Mutating a minibinder against a lipoyl-binding domain-containing protein

The target was a lipoyl-binding domain-containing protein from Lacticaseibacillus saniviri.

Target sequence: MAYFWQEEQADGTTKLGLTTEAQEELGQIKFVDLPDIGDQVTVDEPLFAVEAEKAVLDLDSPITGQVMQVHAALADQPELLNDMSQKQNWVVTVKQPK

Starting binder sequence: EEEEEEEEEEMQRYFRRYWRILKSLLKRYFPGYGKEVTREVRRRFFYFIRYFRRRGRFDPEEFEEYFRRFARNLMEYVKRLARRR

This is the structural model for those sequences.
Amino acid sequence: MAYFWQEEQADGTTKLGLTTEAQEELGQIKFVDLPDIGDQVTVDEPLFAVEAEKAVLDLDSPITGQVMQVHAALADQPELLNDMSQKQNWVVTVKQPK
Amino acid sequence: EEEEEEEEEEMQRYFRRYWRILKSLLKRYFPGYGKEVTREVRRRFFYFIRYFRRRGRFDPEEFEEYFRRFARNLMEYVKRLARRR
């Protein structure tokens, strides 16, 4: 199962957000622990963590790279991760190594 | 209804505040502990706040009392892992 959609950005970074499948598996998201800008993330290791209606879970990164942007509003409004719009349910952008 | 929203907001502020405190304690007293310890601490904290979320009422003084016990027990766990070197 793929927890994250991926979208290449004009600046060469990859944006990651929650797929519909992830939203359905987790239910309403209540609390999150987000990475910081500059953090190194590694494929198959935790990208961020959620406390949700149906689960408490670390969500593993699908890619390796450096976090360039974080959707900081999620700290106060974790429910945005349940929005159907990718404009709202994104988490980070990541600069992948070559 | 407004009282419920204010209580929810206060609870979320306490969850965020005490998560920051817990991360600070871990960094201060156990610097250099790897991702595995950090992940376990986070998992335990998330279940702790989930317990309070499910109670339907939020009392900050009660939360602080429970958090102190939770944090003490968690630090003992981390200390035990440190001795396994």

All structures and changes in binding were predicted by computation, and none was checked by experiment.

1. The binder mutations R16Y and K23P gave a large predicted loss. In the starting design, these helix 1 residues formed salt bridges, R16 with target D76 and K23 with target D33, and R16 also lay against target F31 and A75. The mutant could not be placed reliably on the target. Lost positive charge or a helix-disrupting proline could have been responsible, and the starting design remained the incumbent.

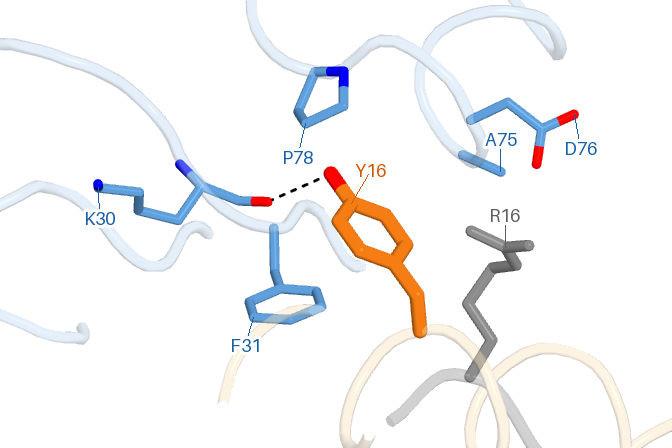
R16Y, with the old side chain in gray, the new one in orange, and target K30, F31, A75, D76 and P78 in blue. These views use one predicted model apiece and draw its polar contacts as dashes; some don't hold up in repeat predictions, and the text doesn't count them.

2. With Q12K and R42P, computed binding went down. K12 lost the hydrogen bond that Q12 had made to the backbone of target K30. In helix 2, P42 still touched target D33 but could not replace the arginine's salt bridges to target D33 and D58. Binder R39 also lost its bridge to target D58, and new contacts elsewhere apparently did not compensate.

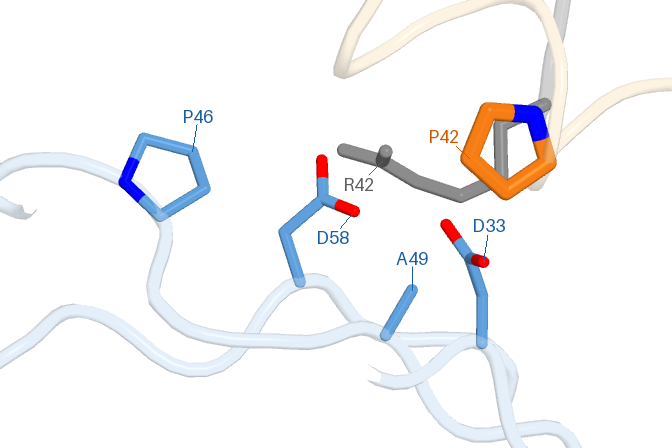
R42P beside target D33, P46, A49 and D58.

3. R39M with F46Y made a far poorer predicted binder. R39 had paired with target D58, while F46, in the middle of helix 2, had nestled among target F31, D33, A49, V50, E51 and V56. No dependable complex emerged. Such an enclosed site may leave little room for a hydroxyl, although the lost charge could also have mattered.

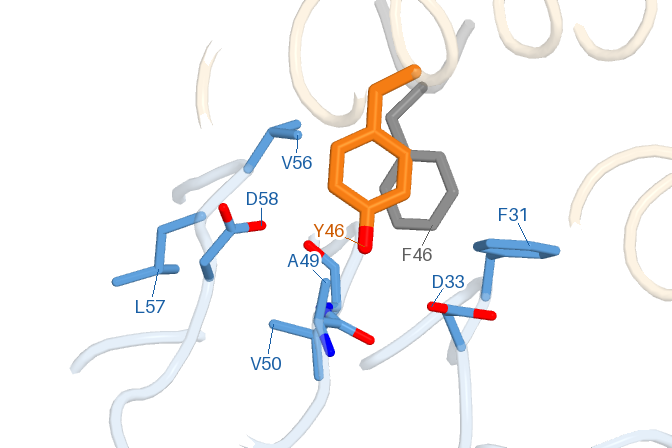
F46Y among target F31, D33, A49, V50, V56, L57 and D58.

4. F45Y left computed binding about the same. Neither ring at this helix 2 position made steady contact with the target, which probably explains why the added hydroxyl was tolerated. The mutation was not kept.

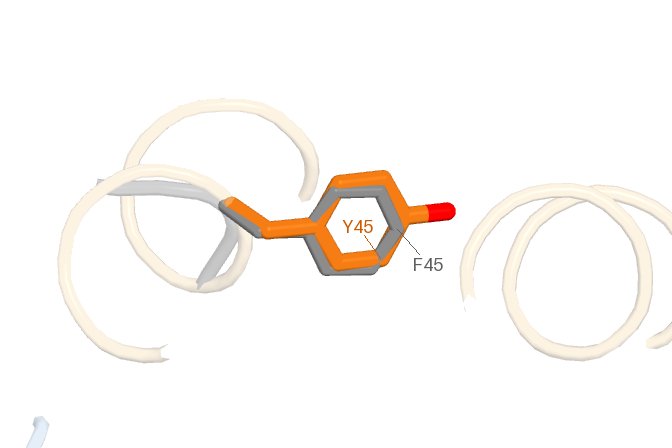
F45Y, with no target residue near enough to draw.

5. R20E produced a predicted gain, and the mutant became the incumbent. Neither residue engaged the target steadily, but binder R16, one turn away on helix 1, exchanged its salt bridge with target D76 for a hydrogen bond to the backbone of target V32. Replacing a nearby positive charge with a negative one may have helped to position R16.

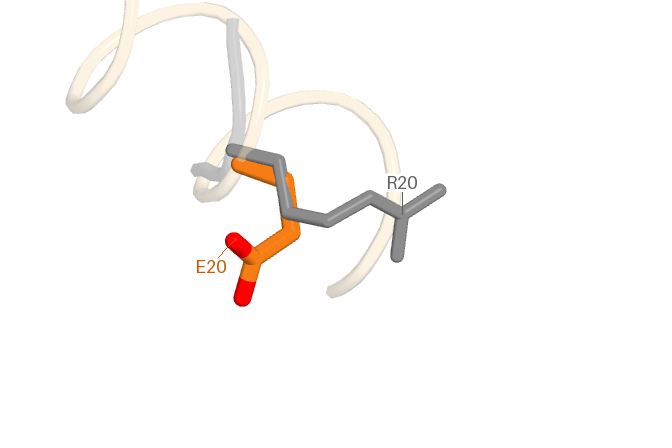
R20E, with no target residue in range.

6. Computed binding fell sharply with E10L and R16V. E10, on helix 1, had no stable partner on the target, whereas R16 had rested on target F31 and A75 and hydrogen-bonded to the target backbone at V32 and A75. The mutant had no trustworthy binding pose. Valine lacks arginine's reach and side-chain donors, making it the likelier cause, though this pair did not isolate it.

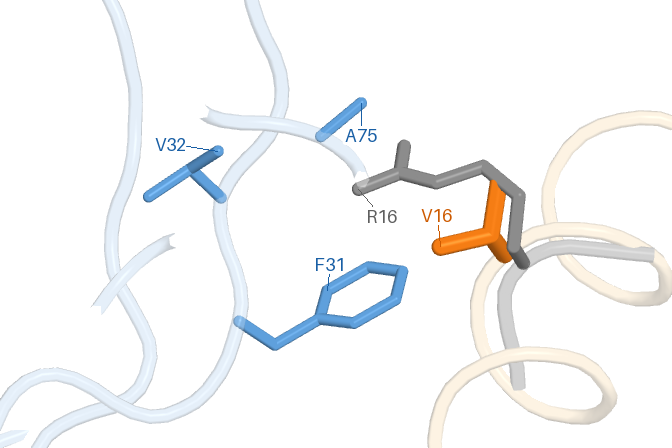
R16V laid onto the incumbent's pose, with target F31, V32 and A75.

7. The mutant carrying R16V and F45Y was far inferior by the score. V16 kept contact with target F31 but lost the hydrogen bonds to the target backbone, and binder Q12 moved its own bond from target K30 to A75. Residue 45 of the binder only grazed target F31 before and after. Since F45Y had been neutral in the starting design, suspicion fell mainly on R16V.

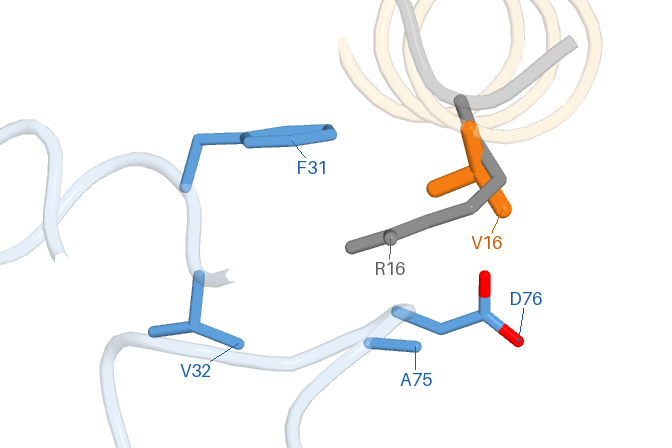
R16V near target F31, V32, A75 and D76.

8. K35G and Y47F, both in helix 2, were expected to make a weaker binder. Glycine removed the salt bridge from K35 to target E45, while F47 leaned on target V56 as the tyrosine had. The lost charge pair and glycine's low helix propensity offered a plausible explanation, but a role for the missing hydroxyl could not be excluded.

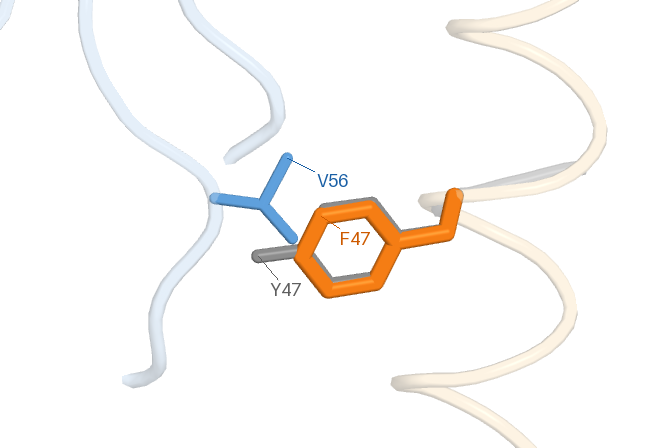
Y47F next to target V56.

9. A large predicted loss followed from F46H and R50K. F46 had covered the target strands around F31 and V56, and R50 had lain along target E51 and V56, hydrogen-bonding to the target backbone at A52 and E53. The mutant's position was uncertain. Histidine is more polar than phenylalanine, and lysine lacks arginine's broad hydrogen-bonding head, so either mutation might have loosened helix 2 from the target.

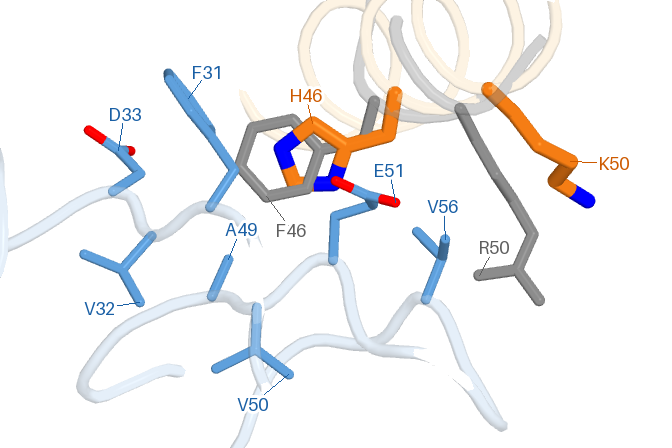
F46H and R50K laid onto the incumbent's pose, with target F31, V32, D33, A49, V50, E51 and V56.

10. Q12T together with F15V sent computed binding down steeply. T12 merely brushed the target and no longer bonded to the backbone of target K30, while V15 still touched target F31. Binder R16 also lost its bond to target V32, and binder F46 its contact with target D33. Short, beta-branched residues probably reached less well and supported helix 1 less well, but their separate effects were unresolved.

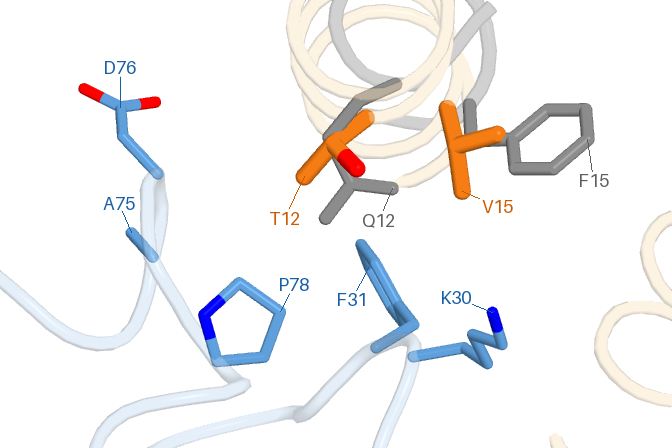
Q12T and F15V with target K30, F31, A75, D76 and P78.

11. V78A was essentially level with the incumbent by the score and was not adopted. This helix 3 position had no lasting contact with the target in either form, so its side-chain size seemed to matter little.

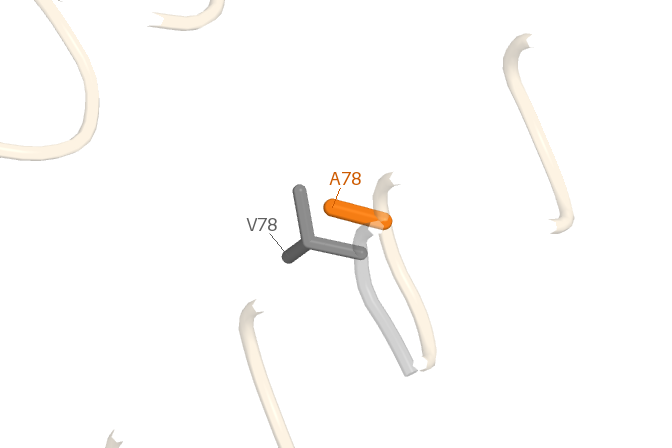
V78A, with no target residue close enough to show.

12. Y33A and T38K yielded a better predicted binder, and both were carried forward with R20E. Neither the loop position 33 nor the helix 2 position 38 of the binder touched the target steadily, before or after. The contacts did not explain the gain, and neither mutation could be credited alone.

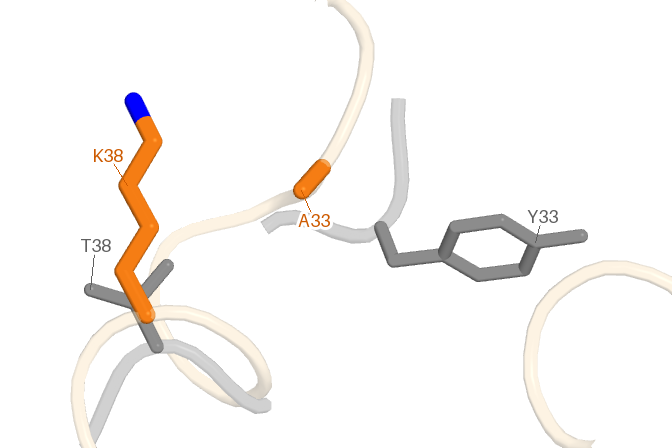
Y33A and T38K, with no target residue nearby.

13. R16K combined with F46Y was expected to be a much weaker binder. In the incumbent, R16 bonded to the target backbone and F46 sat against the target strands, but the mutant gave no reliable complex. Keeping a positive charge and an aromatic ring was apparently not enough. Both mutants containing F46Y had fared badly, although each carried another interface mutation.

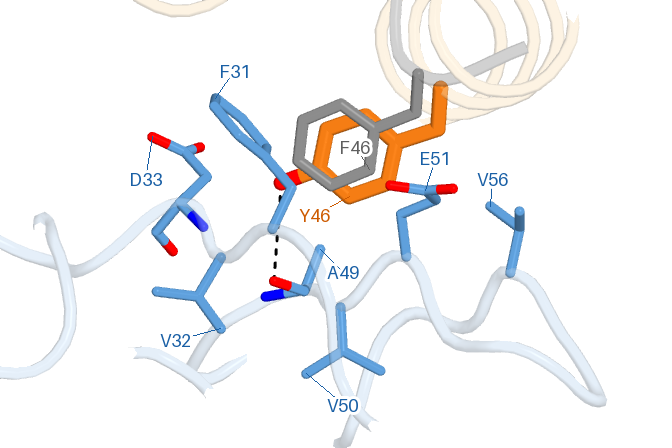
F46Y among target F31, V32, D33, A49, V50, E51 and V56.

14. R16V alone brought a predicted loss. V16 only skimmed target F31, A75 and D76, without the arginine's hydrogen bonds to the target backbone, and binder R53 stopped packing against target E51. This mutant isolated the cost of valine and supported the inference that position 16 benefits from a long hydrogen-bond donor.

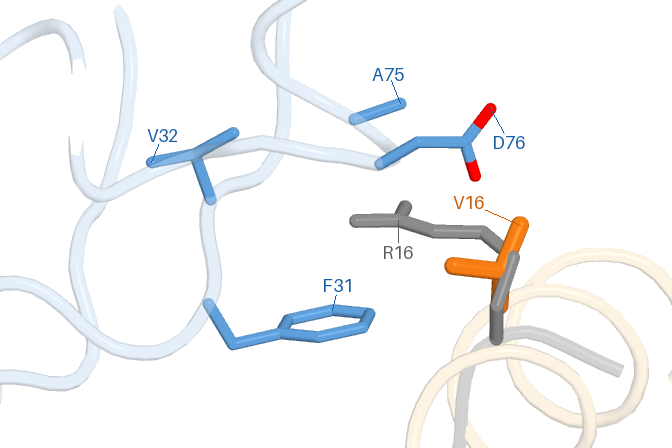
R16V with target F31, V32, A75 and D76.

15. With E1S and L74V, computed binding went up, and this mutant became the incumbent. Neither the binder's N-terminal residue nor its helix 3 residue 74 had a steady target contact in either form. An effect on overall charge or helix packing was conceivable, but the contacts gave no explanation and the two mutations were not separated.

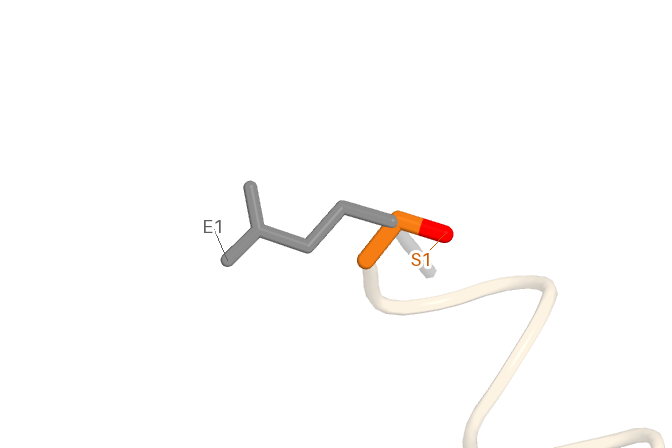
E1S, with no target residue within drawing distance.

16. F52Q and R55L made a much poorer predicted binder. Neither F52 in helix 2 nor R55 in the following loop had held onto the target, yet the mutant could not be positioned with confidence. Direct contacts did not account for this, though one or both residues may have supported the binder's own fold.

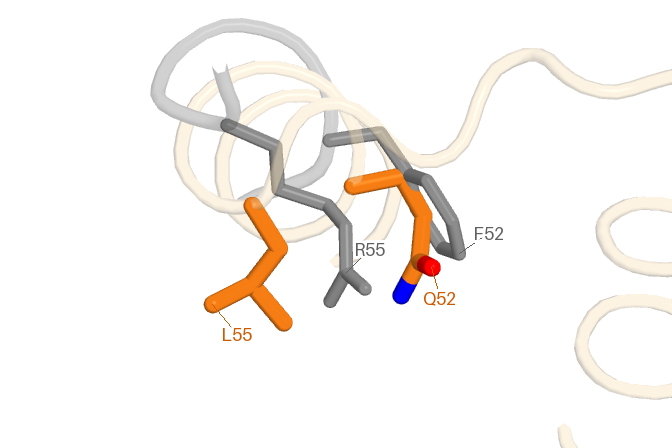
F52Q and R55L laid onto the incumbent's pose, with no target residue in range.

17. R53W caused a large predicted loss. Near the end of helix 2, R53 had lain against target K30 and E51 and formed a salt bridge with the latter. W53 still touched target K30 and hydrogen-bonded to target E51, but the charge pair was gone, as was the bridge from binder R39 to target E45. New contacts from binder E8 to target K30 and binder Q12 to target P78 did not make up the difference, suggesting that this site prefers a positive side chain.

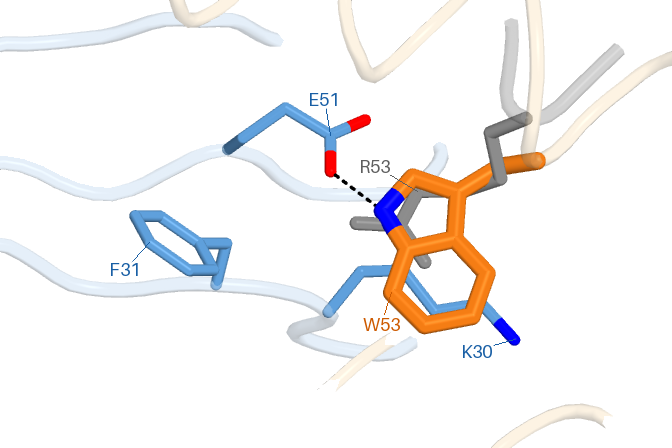
R53W beside target K30, F31 and E51.

18. E6A made no appreciable difference to computed binding and was not retained. This position, early in helix 1, formed no persistent target contact as either glutamate or alanine.

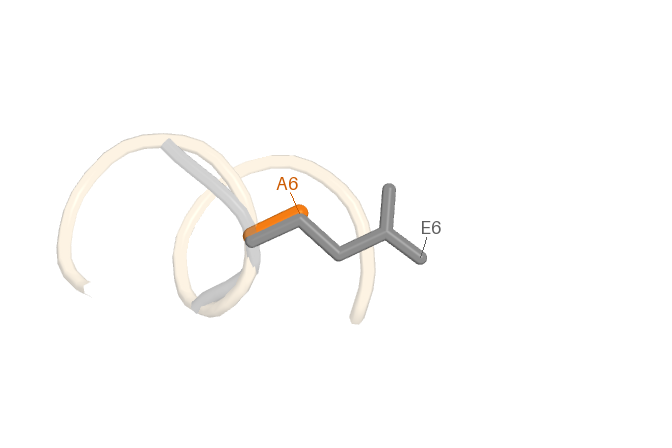
E6A, with no target residue near enough to show.

The best design carried E1S, R20E, Y33A, T38K and L74V, and was a far better predicted binder than the starting design.

Final binder sequence: SEEEEEEEEEMQRYFRRYWEILKSLLKRYFPGAGKEVKREVRRRFFYFIRYFRRRGRFDPEEFEEYFRRFARNVMEYVKRLARRR

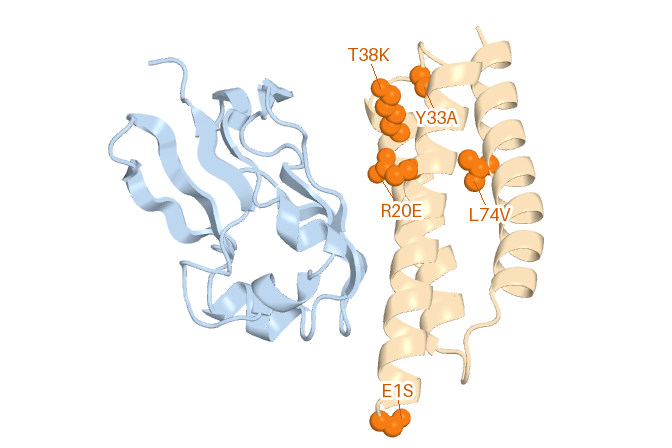
The final complex, with the target in pale blue, the binder in pale orange, and side chains that differ from the start as orange spheres.

For this target, the predictions favored a hydrophobic center presented by two helices. Binder F15, W19, F45, F46 and I49 gathered around target F31, while binder F46 and Y47 covered target V56. Around this center, positive side chains met the target's acids: binder K23 and R42 paired with target D33, binder R42 with target D58, binder K35 and R39 with target E45, and binder R50 and R53 with target E51. The long donors Q12, R16 and R50 of the binder reached the target backbone.

The predictions argued most directly for keeping arginine at binder positions 16 and 53, where valine and tryptophan, respectively, were unfavorable on their own. Paired mutations, less conclusively, favored keeping F46, avoiding proline or glycine in the contacting helices, and not shortening Q12 and F15. Every predicted gain came from positions without steady target contacts, although F52Q with R55L showed that such positions were not always safe to change.